# Side-chain swaps in a minibinder against VapC

The target is the bacterial ribonuclease VapC.

Target sequence: MAYVLDTNVAIHLRDGDPEVTTRVTALNGAILLSIISRVELEGGVYREAAQAGLRRSRLDVMLKVLPVLDFDGAAADEYRRIVESAGYSRRKVVDRMIAAQALAHRATFVTFNADDFRDIPGLSLLAW

Starting binder: EEEEKEFEKDEEEVLELIKKFLKLEERYYKDKPAEKEEEDDDDDKDDKKEAKKEVKERIKAAKTLARAFIKFFKNFFEWRREQERRRRRRRRQ

Backbone model:
Amino acid sequence: MAYVLDTNVAIHLRDGDPEVTTRVTALNGAILLSIISRVELEGGVYREAAQAGLRRSRLDVMLKVLPVLDFDGAAADEYRRIVESAGYSRRKVVDRMIAAQALAHRATFVTFNADDFRDIPGLSLLAW
Amino acid sequence: EEEEKEFEKDEEEVLELIKKFLKLEERYYKDKPAEKEEEDDDDDKDDKKEAKKEVKERIKAAKTLARAFIKFFKNFFEWRREQERRRRRRRRQ
């Protein structure tokens, strides 16, 4: 059993949100991080100088304990299937790339906004 | 046997990184200056008590996150082994 976090969930985990931490810890299986979410997390480390050291330390641990998924051809194939089924949407490209990674790994996609992903056939969703 | 020793070495590295994380969290919250306070005789005790309680809660949350990191690593190791088994099965087909 594996779970892919959307970027907002990963940000809350990096920031130590107690509710998100508890919920992610309760999941039975590997917690997977998209390379796309990692890019956003890396940028967020340095957004505020006062928080940079703390965020750097947290992210370094996260990157050691969570598998980071590359965006590869299998993920691109799943993205193609999403567009074929739900139609192209420029606004949703990044979110759908992450969802495609979840599909390629047969993982449950974890998000605060499940309604944004209900148009993706075959995607297992866990909404908080 | 070789896999068990690799796991133990990787786990030691993760634990060391987590120890550094906890030390930084404790230092950050314990060394964080209180907002500028003019110490009034009557209100100062309650403000210090609430500030001490908040620091204790944040350190407790950091320890909870540290335990979560250990669980995440153990699940990662099992997932990696499962992926290797799937690759071997596909190559034989």

Every structure and effect on binding here is a computer prediction, not a measurement.

## F72T and N75H

Binder F72 nestles among target L13, V24, T25, I31, V65 and L66, while binder N75 hydrogen-bonds to the backbone of target G29. Against the target, this candidate is a predicted regression from the starting design, which remains the parent sequence.

T72 reaches only target I31, and H75 rests against target N28, G29 and A30 without the hydrogen bond. Threonine is probably too small to fill the hydrophobic pocket.

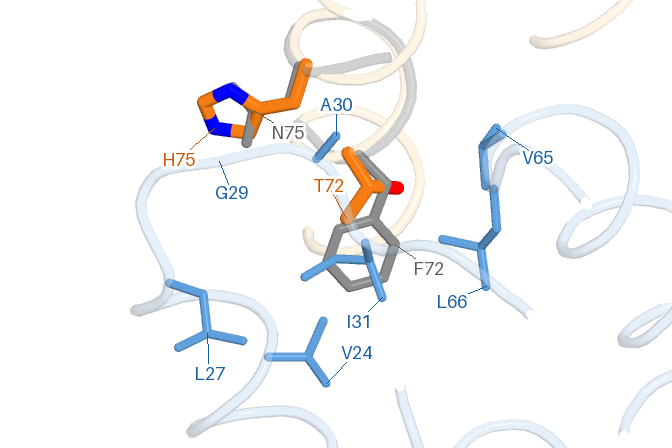
F72T and N75H near target V24, G29 and I31, with old side chains gray, new ones orange and target residues blue. Only one of the repeated predictions is pictured each time, with dashes for its possible hydrogen bonds; a bond that most other predictions lack is treated as absent in the text.

## F21Y, E25D and F73L

Binder F21 touches target R58 and V61, E25 meets target L54 and salt-bridges to R58, and F73 touches target V65. The thing to know about these swaps is that they greatly weaken the predicted interaction.

The new residues keep those partners except L54. Elsewhere, some contacts form, but the binder loses touch with target L13 and M62 and drops its salt bridge to K64. Even conservative swaps may shift how the helices sit.

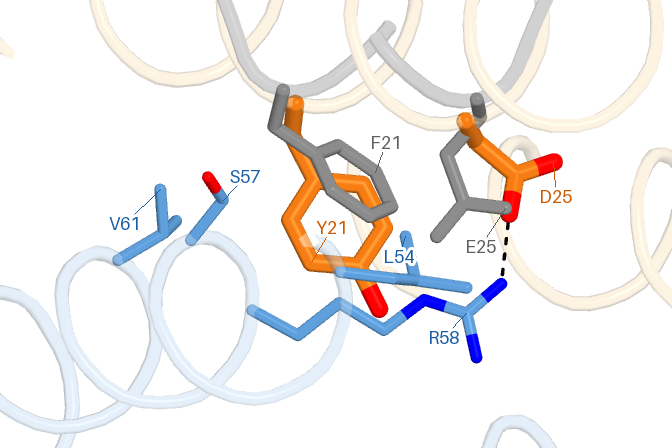
F21Y and E25D beside target L54, R58 and V61.

## L24Y and A61N

Binder L24 leans on target L54, and A61 has no steady partner. So, candidate versus parent sequence: the candidate is predicted to bind tighter, and both swaps carry forward.

Y24 covers target G53 as well as L54, N61 grazes target P18, and binder L65 now meets target R58. The broader aromatic surface may help, though neither swap is tested alone.

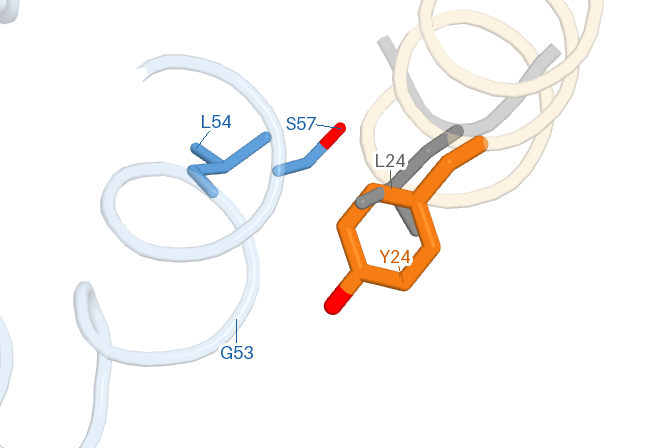
L24Y beside target G53, L54 and S57.

## Y24R and L65E

Binder Y24 covers target G53 and L54, and L65 lies against target R58. The computed result is a step back from the parent sequence.

R24 touches target G53 and S57 but leaves L54. E65 meets target G16 and salt-bridges to R58, while binder Y29 loses its hydrogen bond to that arginine. The new charge pair apparently cannot repay the lost contacts.

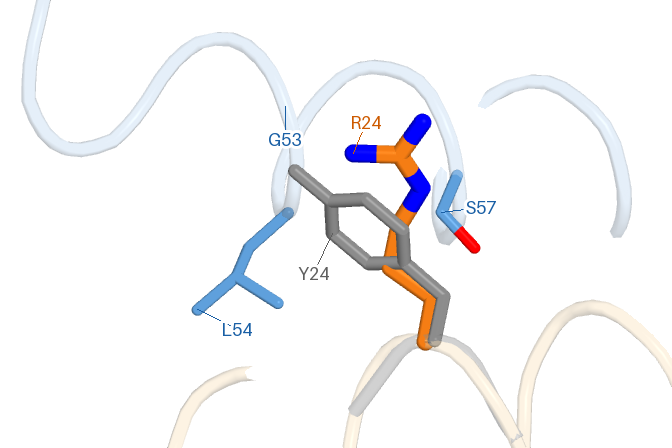
Y24R beside target G53, L54 and S57.

## E13V, Y28S and Y29H

Binder E13 salt-bridges to target K64, Y28 touches target L54 and hydrogen-bonds to the A50 backbone, and Y29 hydrogen-bonds to target R58. Together, these swaps weaken the modelled interaction.

V13 and S28 only brush target K64 and L54, respectively, and H29 has no lasting contact. The shorter side chains probably lack the reach.

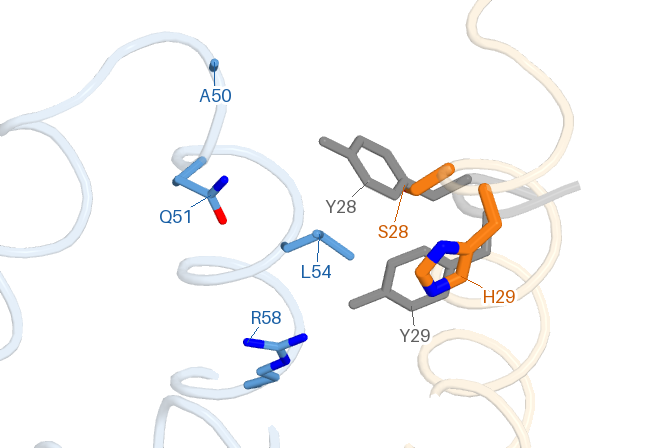
Y28S and Y29H near target A50, L54 and R58.

## K32F, F69I and F72W

Binder K32 has no steady partner, F69 sits on target V61, M62 and V65, and F72 fills the hydrophobic pocket. Compared with the parent sequence, this candidate is expected to bind far more weakly.

F32 finds no partner, I69 misses target M62, and W72 misses target I31. Shape seems to matter here as well as hydrophobicity.

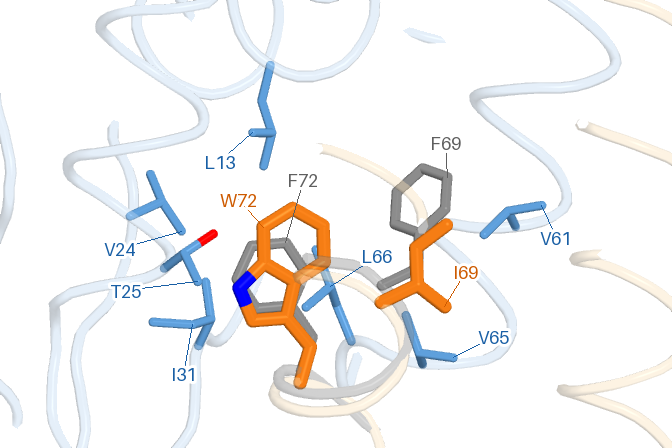
F72W and F69I among target L13, I31, V61 and V65.

## Y28M, F72L and W79F

Binder Y28 contacts target A50 and L54, F72 occupies the pocket, and W79 spans target A30, L32 and P67. The prediction is a large regression.

M28 disengages, L72 no longer reaches target L13, and F79 retains only target A30. Thinner packing on both helices is the likely cost.

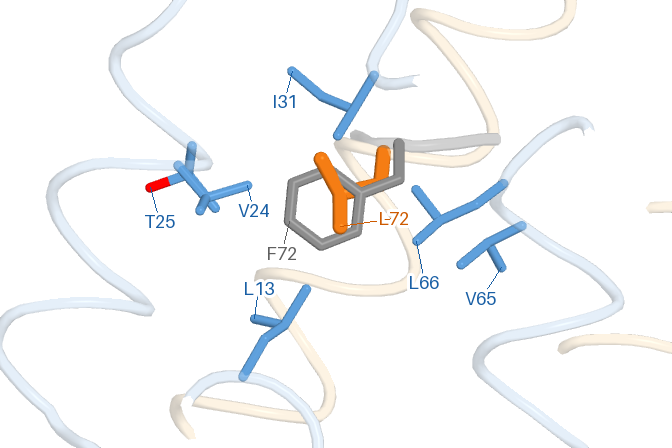
F72L among target L13, V24, I31 and L66.

## F21E, E25F and F72N

Binder F21 touches target R58 and V61, E25 contacts target L54 and R58, and F72 sits in the pocket. What matters about these swaps is that they sharply weaken predicted binding.

The binder cannot be placed reliably, so its new contacts are unknown. Putting polar groups where aromatic rings meet hydrophobic surface is plausibly costly.

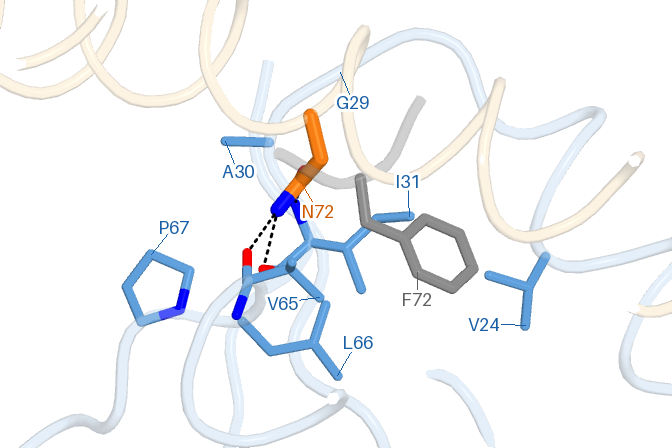
F72N with target V24, I31, V65 and L66.

## E13T, L17F and Y28V

Binder E13 pairs with target K64, L17 touches target V61 and K64, and Y28 contacts target A50 and L54. So, candidate versus parent sequence: they are predicted to bind about equally, and the parent stays.

T13 loses the salt bridge, F17 keeps target K64, and V28 keeps target L54. Binder F21 and Y24 gain contact with target S57, which may offset the losses.

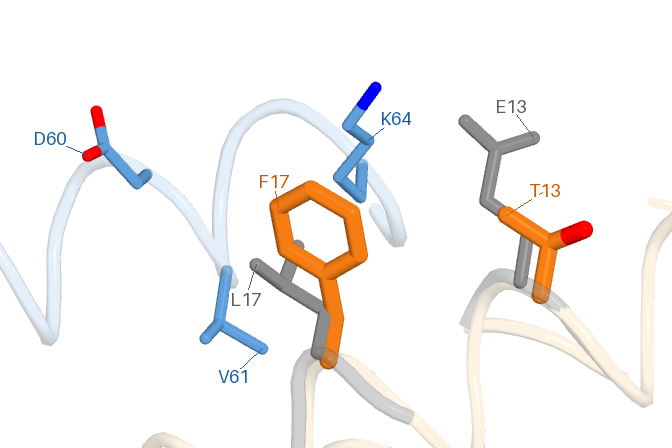
L17F and E13T near target D60, V61 and K64.

## L65Y, F69Y and K71E

Binder L65 touches target R58, F69 covers target V61, M62 and V65, and K71 hydrogen-bonds to the backbone of target T25. In the prediction, this candidate falls far below the parent sequence.

Y65 adds target T21 and a hydrogen bond to the G16 backbone, but Y69 loses target M62 and E71 lets go. The hydroxyl of Y69 may suit its nonpolar surroundings poorly.

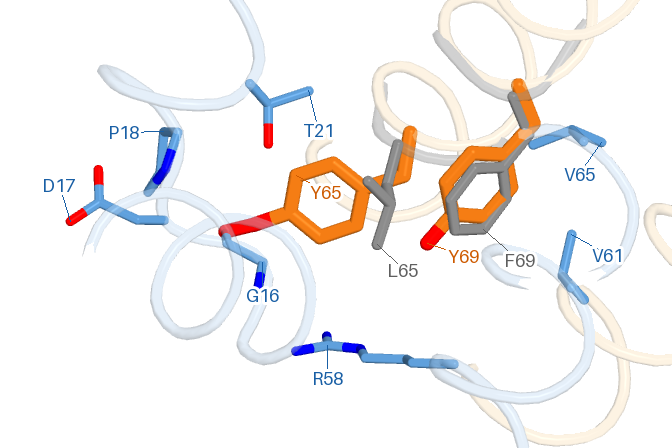
F69Y and L65Y near target G16, T21, R58 and V61.

## E13K, F73L and F76P

Binder E13 pairs with target K64, F73 touches target V65, and F76 lies across target V65, L66 and P67. The main point about this set is that it severely weakens the computed interaction.

No dependable arrangement of the complex emerges. Proline may distort the binder's second helix, and K13 may repel target K64.

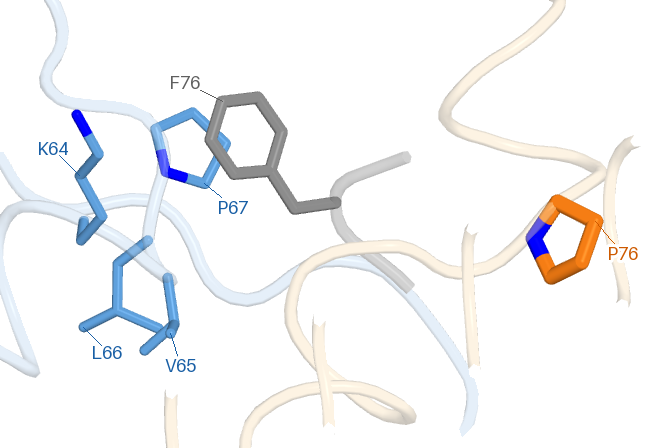
F76P laid onto the earlier design's pose, near target V65, L66 and P67.

## E25D and F69Y

Binder E25 contacts target L54 and R58, and F69 covers target V61, M62 and V65. Set beside the parent sequence, the candidate is predicted to bind much more weakly.

Both new residues keep their partners, though packing slips between binder L65 and target R58, and between binder K71 and target T25. These contacts hardly explain so large a drop; burying a hydroxyl could contribute.

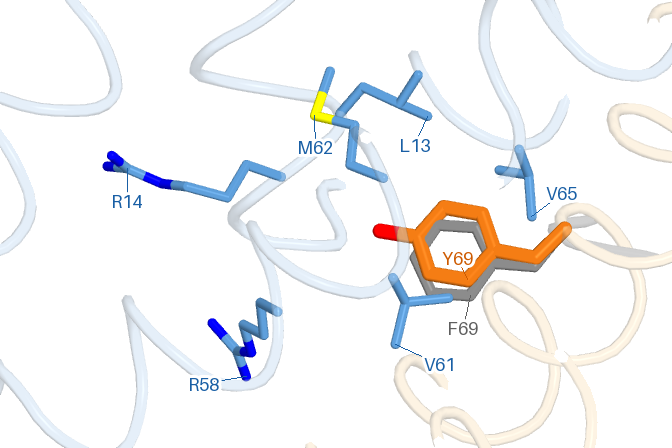
F69Y among target V61, M62 and V65.

## F21M, E25S and Y28F

Binder F21 touches target R58 and V61, E25 meets target L54 and salt-bridges to R58, and Y28 contacts target L54 and the A50 backbone. The computed result is an improvement, and this candidate becomes the parent sequence.

M21 adds target S57, F28 keeps target L54, and binder I18 reaches target V61. S25 only skims the target. Better nonpolar fit may outweigh the lost salt bridge and backbone hydrogen bond, although no single swap can take the credit.

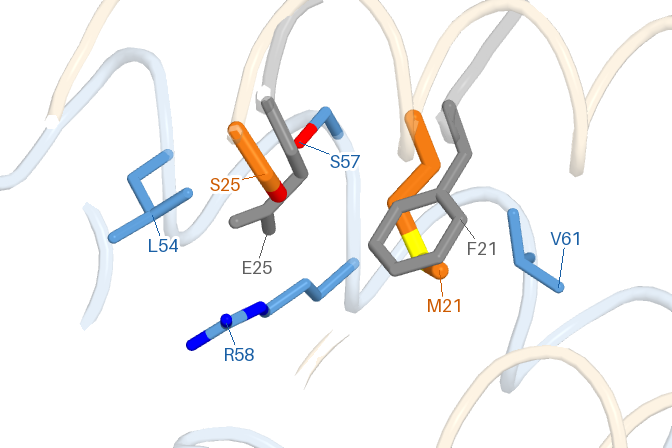
F21M and E25S beside target L54, S57, R58 and V61.

## L17G, F69M and K71R

Binder L17 touches target K64, F69 covers target V61, M62 and V65, and K71 hydrogen-bonds to target T25. The thing to know here is that predicted binding weakens greatly.

M69 and R71 keep their partners, but G17 merely grazes target V61, and the recent gains at binder I18 and M21 vanish. Glycine, flexible and lacking a side chain, may loosen the first helix.

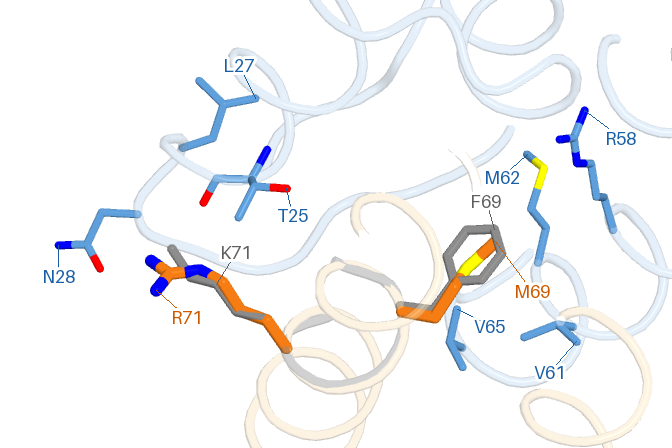
F69M and K71R near target T25, V61 and M62.

## A62S and N75H

Binder A62 brushes target R58, and N75 hydrogen-bonds to target G29. So, candidate versus parent sequence: expected binding is about the same, and neither swap is kept.

S62 remains peripheral, while H75 trades the hydrogen bond for contact with target A30. This tolerance suggests that F72T is the costlier half of the earlier F72T and N75H pair.

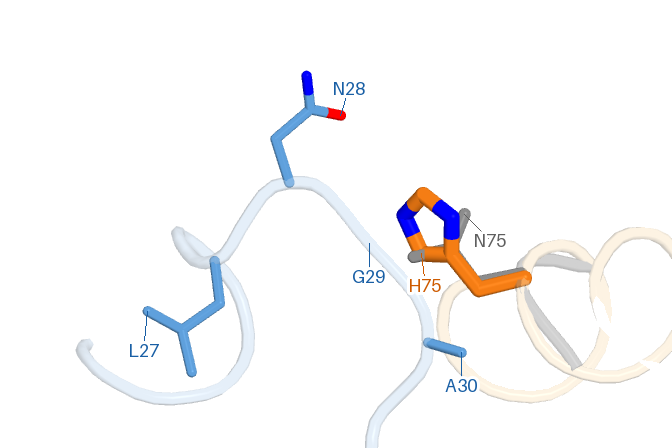
N75H beside target N28, G29 and A30.

## V14T, L17F and L65N

Binder V14, L17 and L65 touch target V65, K64 and R58, respectively. The modelled outcome is a steep decline from the parent sequence.

The binder's placement is too uncertain to read contacts. Since L17F also appears in a neutral candidate, suspicion leans toward the polar replacements at positions 14 and 65.

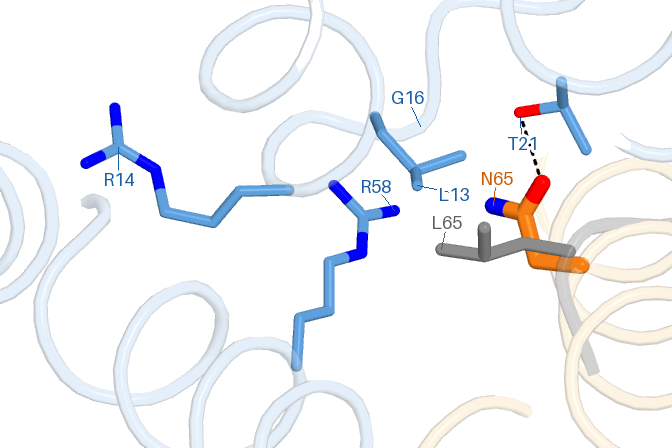
L65N with target R14, G16 and R58.

## M21W, F72M and W79A

Binder M21 meets target S57, R58 and V61, F72 fills the pocket, and W79 spans target A30, L32, P67 and L69. Taken together, these swaps greatly weaken the predicted interaction.

No trustworthy binding position results. Tryptophan may crowd position 21, while the other swaps probably strip the second helix of its aromatic anchors.

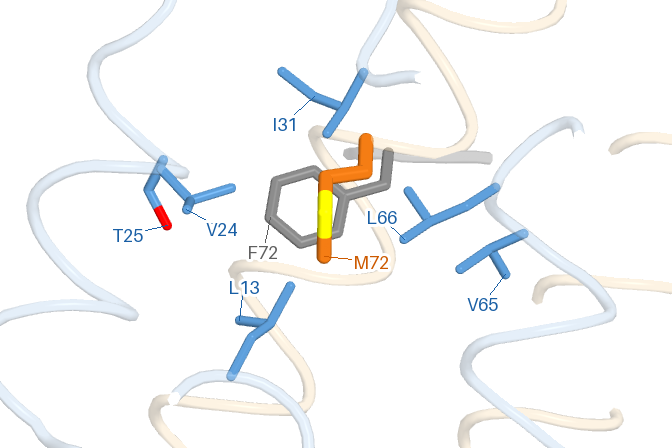
F72M with target L13, V24, I31 and L66.

## What VapC wants from a binder

The best design carries F21M, L24Y, E25S, Y28F and A61N. Its interface is confidently modelled, and it is predicted to bind better than the start.

Final binder: EEEEKEFEKDEEEVLELIKKMLKYSERFYKDKPAEKEEEDDDDDKDDKKEAKKEVKERIKNAKTLARAFIKFFKNFFEWRREQERRRRRRRRQ

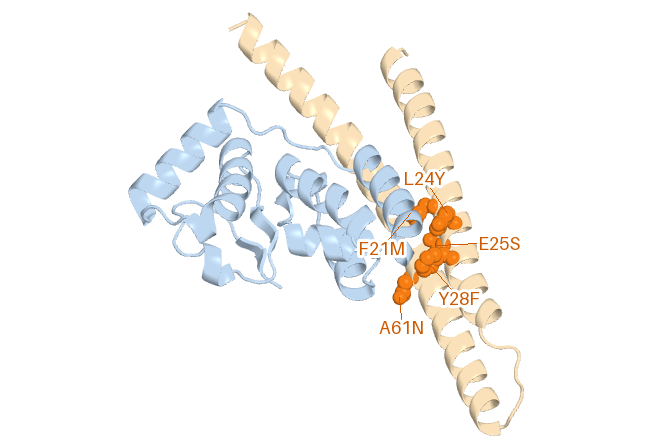
The final complex, with the target pale blue, the binder pale orange and side chains that differ from the start as orange spheres.

The predictions favor keeping the aromatic face of the binder's second helix: F72 in the pocket around target L13, V24 and I31, F69 over target M62, F73 and F76 against target V65, and W79 across target A30, L32 and P67. Every candidate altering this face fares worse, though always with several swaps at once.

On the first helix, they favor nonpolar coverage of the target from G53 to V65, with aliphatic side chains at binder positions 14, 17 and 18, methionine at 21 and rings at 24 and 28. The salt bridges from binder positions 13 and 25 appear dispensable when packing compensates, and position 75 accepts asparagine or histidine.

They disfavor shrinking the second helix's aromatic anchors, adding polarity at binder positions 65, 69 or 72, and placing glycine or proline in the contact helices. An added hydrogen bond or salt bridge does not rescue predicted binding in candidates that also give up hydrophobic fit.